# Editing a nanobody against an Acinetobacter DUF2237 protein

The target, a DUF2237 domain-containing protein from Acinetobacter: MSYHPDPELNRLNVLGGALASCCFDPITGYYRDGFCHTGYADVGLHTVCAQMTSEFLSFSQRVGNDLTTPLPEVGFAGLQPGDFWCICVTRWVEAYQHQVAPPVKIHACHESVLQFVELETLMEYAV

The starting nanobody: DVQLVESGGGLVQPGGSLRLSCAASESISGVIALAWYRQGPGEQRELVAVIYLKRPNYYADSVKGRFTISRDNAKNMVYLLMSNLRPEDTAVYYCNRFDHLPWGQGTQVTVSS

Structure prediction before any mutation:
Amino acid sequence: MSYHPDPELNRLNVLGGALASCCFDPITGYYRDGFCHTGYADVGLHTVCAQMTSEFLSFSQRVGNDLTTPLPEVGFAGLQPGDFWCICVTRWVEAYQHQVAPPVKIHACHESVLQFVELETLMEYAV
Amino acid sequence: DVQLVESGGGLVQPGGSLRLSCAASESISGVIALAWYRQGPGEQRELVAVIYLKRPNYYADSVKGRFTISRDNAKNMVYLLMSNLRPEDTAVYYCNRFDHLPWGQGTQVTVSS
Repeated sequence: MSYHPDPELNRLNVLGGALASCCFDPITGYYRDGFCHTGYADVGLHTVCAQMTSEFLSFSQRVGNDLTTPLPEVGFAGLQPGDFWCICVTRWVEAYQHQVAPPVKIHACHESVLQFVELETLMEYAV
Repeated sequence: DVQLVESGGGLVQPGGSLRLSCAASESISGVIALAWYRQGPGEQRELVAVIYLKRPNYYADSVKGRFTISRDNAKNMVYLLMSNLRPEDTAVYYCNRFDHLPWGQGTQVTVSS
């Protein structure tokens, strides 16, 4: 096992514990393994495990991040309110700034989220 | 929302340099990821570079070592410094927040062989 000093490569959550799974059905994560971890190739930083709300999904569609329309060719069935999904930290922060941020599964959010969002702020949205 | 307008494109010889600029309508100091994309003739738009607040910048393999993305939060500007340009760098270049719509008009870069 190789130790990697880059904090983005570890499997720790924002509370310092082992990163919990986000969701397996629909299966999520940049690597489609159910976890919101990241690596160099994950340019979007899909590190926030968020529970979809109608408000967030509608907002996301308006700003060019359509999470509801199915893409059968890549096996994406579209998301419904209540689904959990690993979303880009940039999209969570954008939604927060527009006061429509979705709740998060705090133990499934990768620790690198803390580079951009205060833990106290994330905890306000914990489910 | 932030509007971004590209400029600085032009005609340049192979091996030359060019700096593209992207002017934002509002503060970008809180924007986590800003990106340059390009679209060559008959091609799909591709990601070229991303600048983050607290993460090393991303570069597509085709431009690593030749292109440098930077930002000036005080001036609300994003830049792409392109060096050692090649004919295959010919494209319309677009600047935006990472993975965000709508796209601007872009700025044309033509590298004559």

Residues are numbered sequentially along each chain, not by an antibody scheme. All structures and binding effects here are computed estimates that only experiments could confirm.

The site combines a target loop with nearby helices. Around the loop, binder L47, V50, Y52, Y58 and F98 meet target V43, G44 and L45, while binder R55 reaches target E8. On the helices, binder I32 rests against target T90, V93 and F116, and the binder's CDR3 makes polar contacts with target R91 and E94.

## V50→I

Put simply, V50→I is predicted to leave the binder sticking about as tightly as before. In CDR2, valine packs against target V43, and isoleucine does the same. Binder L101 also gains a backbone hydrogen bond with target V63, without evident benefit. The starting sequence remains the best design so far.

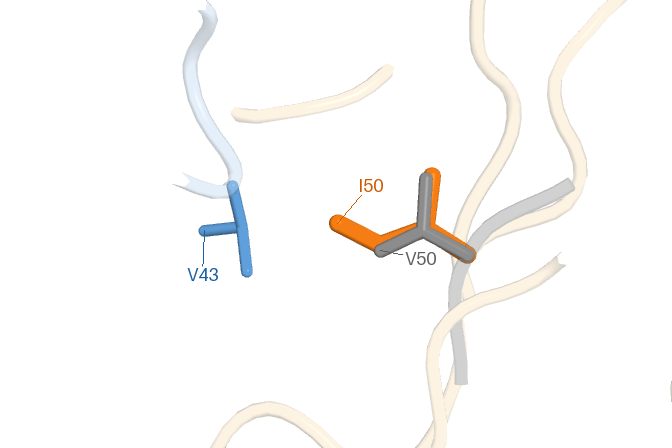
V50→I beside target V43, with the old side chain gray, the new one orange and target residues blue. These views use one predicted model apiece and draw its polar contacts as dashes; a bond that most other predictions lack is treated as absent in the text.

## R55→K

Against the best design so far, the R55→K mutant ranks lower for predicted binding. This CDR2 arginine lies against target E8 and L45, forms a salt bridge with E8 and hydrogen-bonds to the target G39 backbone. The mutant cannot be placed reliably, but keeping the charge is apparently not enough, perhaps because lysine lacks arginine's broad, flat tip. R55 stays.

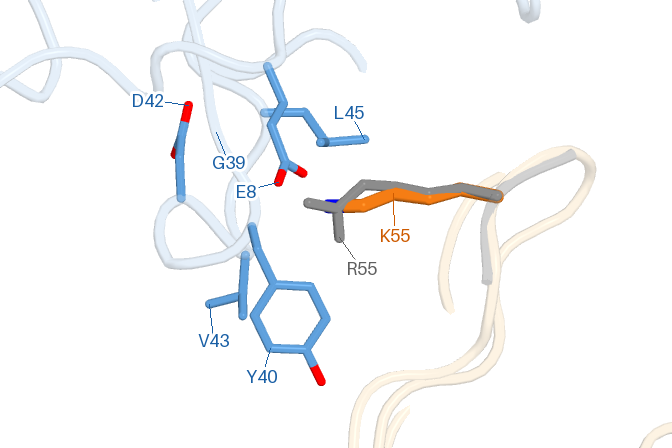
R55→K with target E8, G39, Y40, D42, V43 and L45.

## F98→S

The F98→S edit decreases the binder's computed affinity. The CDR3 phenylalanine covers target V43 and G44, where glycine's lack of a side chain can let a ring approach closely. Serine's contacts are uncertain, though such a small polar group probably cannot cover the same surface. F98 is kept.

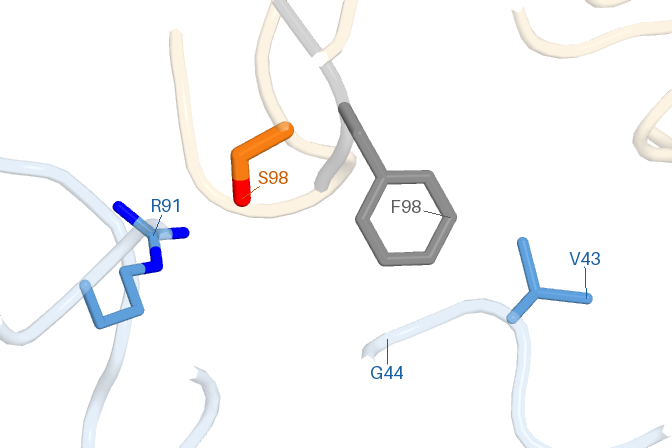
F98→S laid onto the earlier design's pose, with target V43, G44 and R91.

## Y58→L

With Y58→L, modelled binding deteriorates. The CDR2 tyrosine rests against target Y40 and V43, and no dependable arrangement emerges for leucine. A flat ring may suit this surface better than a shorter, branched chain, so hydrophobicity alone seems insufficient. The edit is dropped.

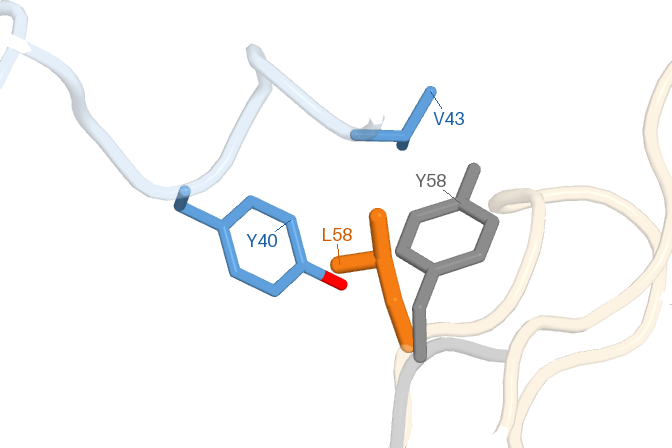
Y58→L beside target Y40 and V43.

## H100→D

The predicted effect of H100→D on binding is unfavorable. This CDR3 histidine hydrogen-bonds to target E94. The mutant's geometry is unresolved, but aspartate would bring a negative charge near that glutamate, making repulsion a plausible cause. The edit is not carried forward.

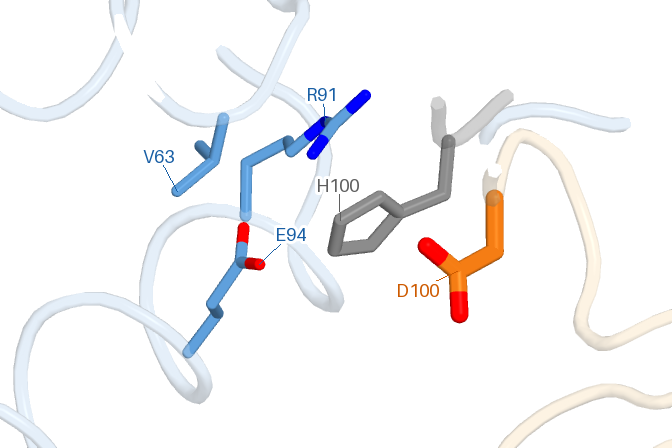
H100→D with target V63, R91 and E94.

## L101→T

L101→T is expected to leave the binder's grip much as it was. The CDR3 leucine sits against target G64, whereas threonine only grazes target V63. Giving up that packing at no clear cost suggests that this side chain contributes little. Leucine remains.

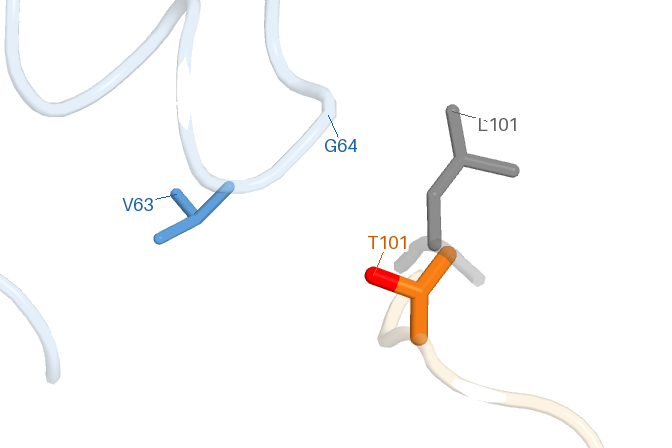
L101→T beside target V63 and G64.

## K54→F

Compared with the best design so far, K54→F ranks lower for computed binding. The CDR2 lysine leans on target Q115. Hydrophobic target residues L45 and F116 are nearby, yet the phenylalanine mutant has no trustworthy placement, and the contacts do not explain the loss. K54 is retained.

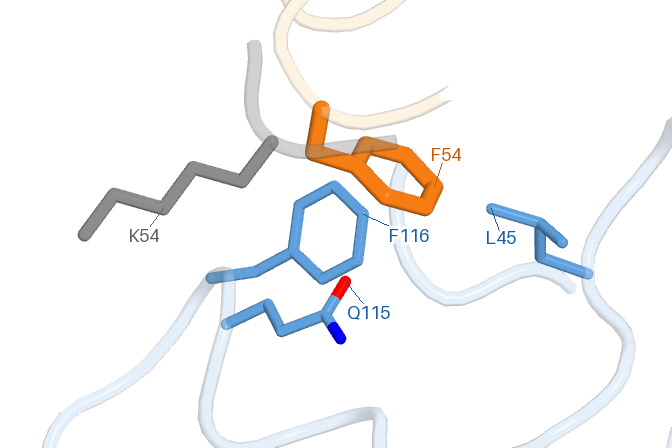
K54→F with target L45, Q115 and F116.

## G30→N

The G30→N edit increases predicted affinity. In CDR1, glycine only brushes target Q97, and asparagine makes no lasting target contact. The gains appear in CDR3, where binder L101 now packs against target V63 and forms a backbone-to-backbone hydrogen bond with it.

Replacing a flexible glycine may steady the binder indirectly. That is tentative, since the same hydrogen bond accompanies V50→I without a gain. N30 becomes part of the best design so far.

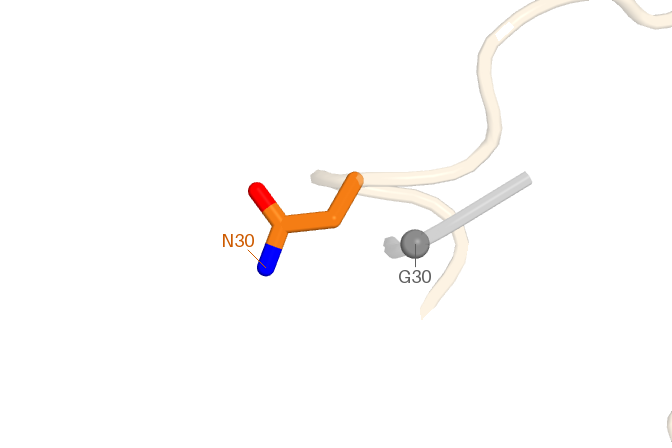
G30→N, with no target residue close enough to be drawn.

## H100→R

With H100→R, modelled binding improves over the N30 design. There, histidine packs against target V63 and E94 and hydrogen-bonds to E94. Arginine keeps the packing and makes a salt bridge with E94. Together with the loss from aspartate, this suggests that the position rewards a charge opposite to the target's glutamate. R100 is carried forward with N30.

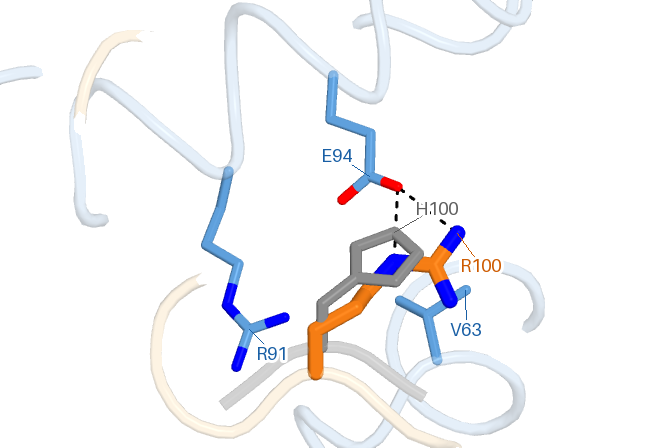
H100→R with target V63, R91 and E94.

## R97→L

The computed effect of R97→L on binding is strongly unfavorable. This CDR3 arginine also forms a salt bridge with target E94. Leucine cannot make that pairing, and the mutant has no reliable bound structure. Binder R100 apparently cannot compensate, so R97 stays.

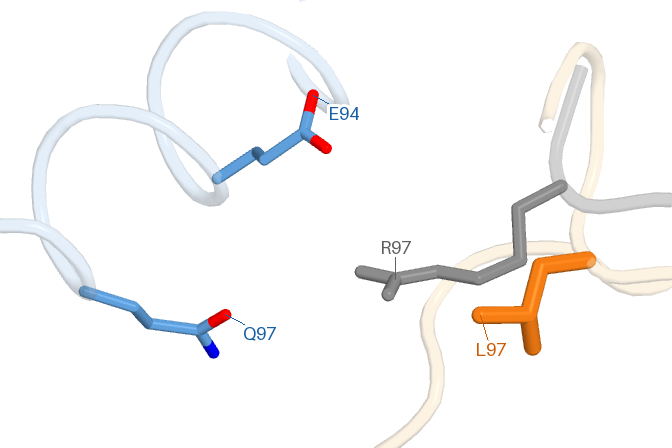
R97→L beside target E94 and Q97.

## L101→V

In short, L101→V is predicted to hold the target about as well as the best design so far. Both residues pack against target V63 and G64 and keep the backbone hydrogen bond with V63. A main-chain bond needs no particular side chain, which may help explain the tolerance. The edit is not adopted.

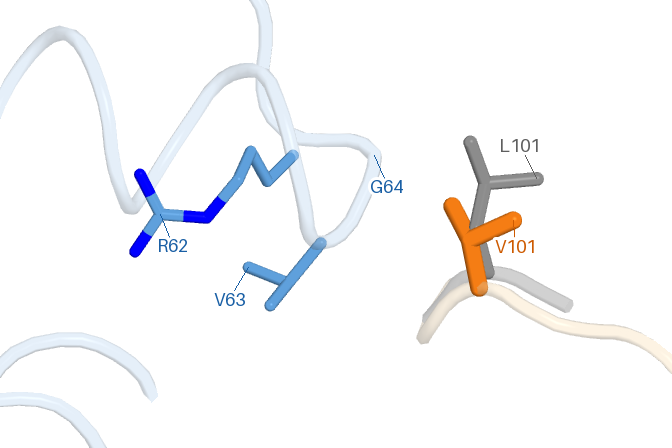
L101→V with target R62, V63 and G64.

## D99→E

Set against the best design so far, D99→E ranks far lower for predicted binding. This CDR3 aspartate hydrogen-bonds to target R91 through its own backbone, which glutamate could in principle also do. That contact does not explain the loss, and the mutant's placement is uncertain. The shorter side chain may help shape the binder's loop. D99 is kept.

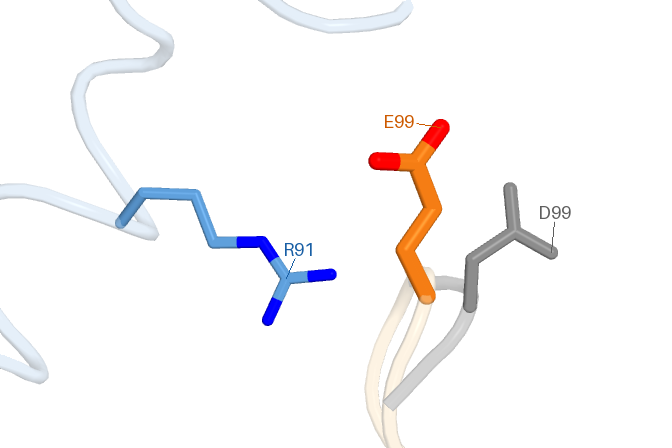
D99→E beside target R91.

## R55→F

The R55→F edit decreases modelled affinity. In the best design so far, arginine's only steady contact is with target L45, which phenylalanine preserves, so the contacts leave the loss unexplained. Since lysine also falls short, the position may need arginine's combination of charge, reach and hydrogen bonding. R55 remains.

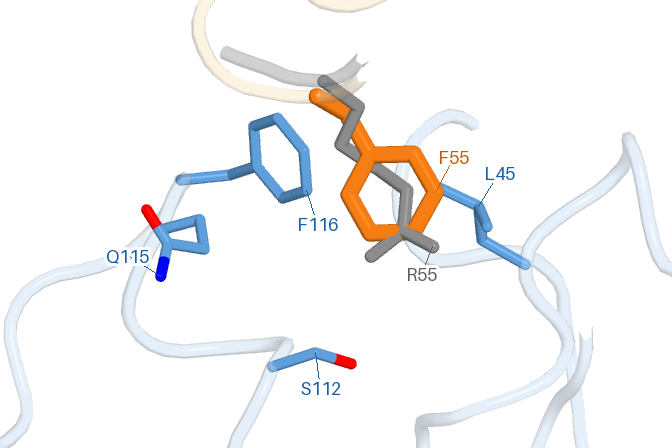
R55→F with target L45, S112, Q115 and F116.

## R97→G

With R97→G, predicted binding deteriorates sharply. Glycine removes the side chain that pairs with target E94, and no convincing complex emerges. Bulky leucine and tiny glycine both cause large losses, pointing to the missing salt bridge as the likely shared cause. The edit is discarded.

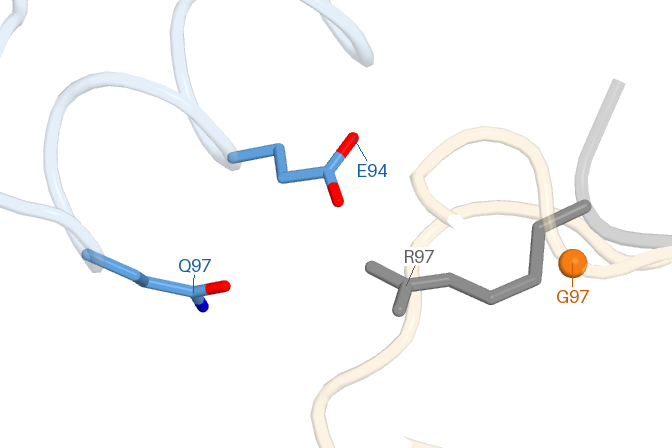
R97→G laid onto the earlier design's pose, with target E94 and Q97.

## A33→M

The expected effect of A33→M on binding is strongly favorable. The CDR1 alanine scarcely reaches target T90, while methionine packs against it. Its long, flexible, nonpolar side chain probably fills space that alanine leaves empty. M33 joins N30 and R100 in the best design so far.

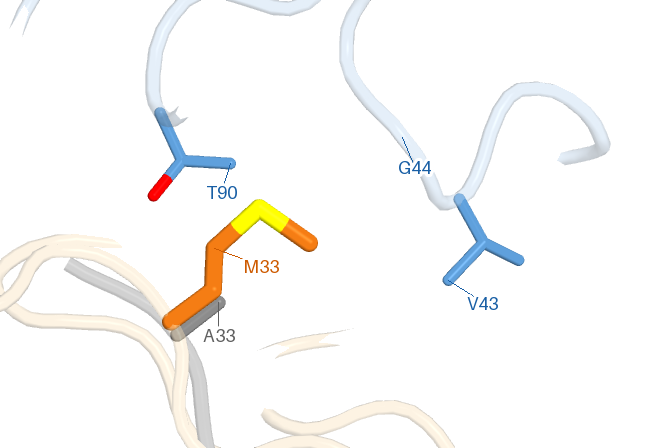
A33→M with target V43, G44 and T90.

## Y52→F

Put simply, Y52→F is predicted to make the binder stick less tightly. Either ring packs against target L45 from CDR2, but only tyrosine has the hydroxyl that hydrogen-bonds to the target V43 backbone. Binder V50 also loses its packing with V43, and binder F98 its backbone hydrogen bond to target R91. The hydroxyl may therefore help align neighboring contacts. Y52 stays.

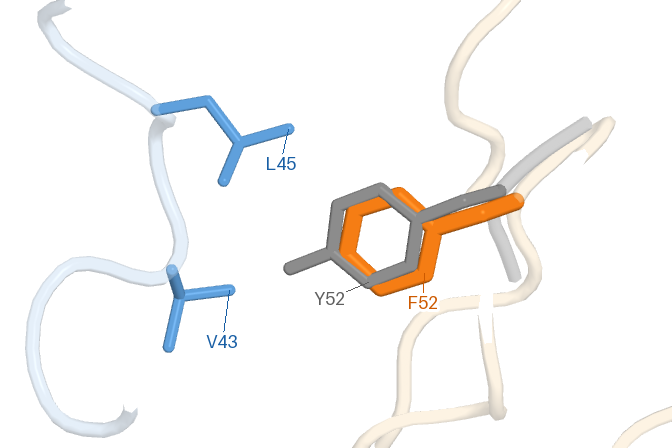
Y52→F beside target V43 and L45.

## G30→N + A33→M + H100→R

The best design overall ranks far above the start for predicted binding, and its interface is modelled with confidence.

Its sequence: DVQLVESGGGLVQPGGSLRLSCAASESISNVIMLAWYRQGPGEQRELVAVIYLKRPNYYADSVKGRFTISRDNAKNMVYLLMSNLRPEDTAVYYCNRFDRLPWGQGTQVTVSS

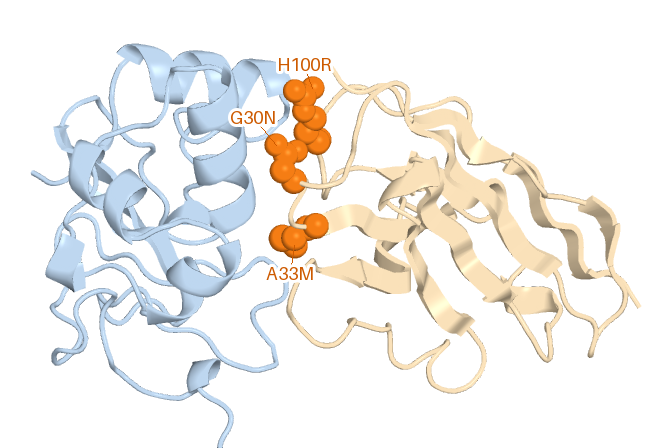
The final complex, with the target pale blue, the binder pale orange and the side chains from G30→N + A33→M + H100→R as orange spheres.

## What this target wants from a binder

The predictions favor positive charge facing target E94, supplied by arginines at binder positions 97 and 100. They also favor nonpolar packing against target T90, with methionine at binder position 33 alongside I32. Around the target's V43 loop, they prefer aromatic side chains at binder positions 58 and 98, tyrosine with its hydroxyl at 52, and arginine at 55. Asparagine is preferred to glycine at binder position 30, apparently for indirect reasons.

The binder edits most worth avoiding are removing R97's charge and lengthening D99. An acid at 100, phenylalanine at 54, and lysine or phenylalanine at 55 also lower predicted affinity. Binder position 50 tolerates isoleucine, and 101 tolerates threonine or valine, but none of these brings a predicted gain.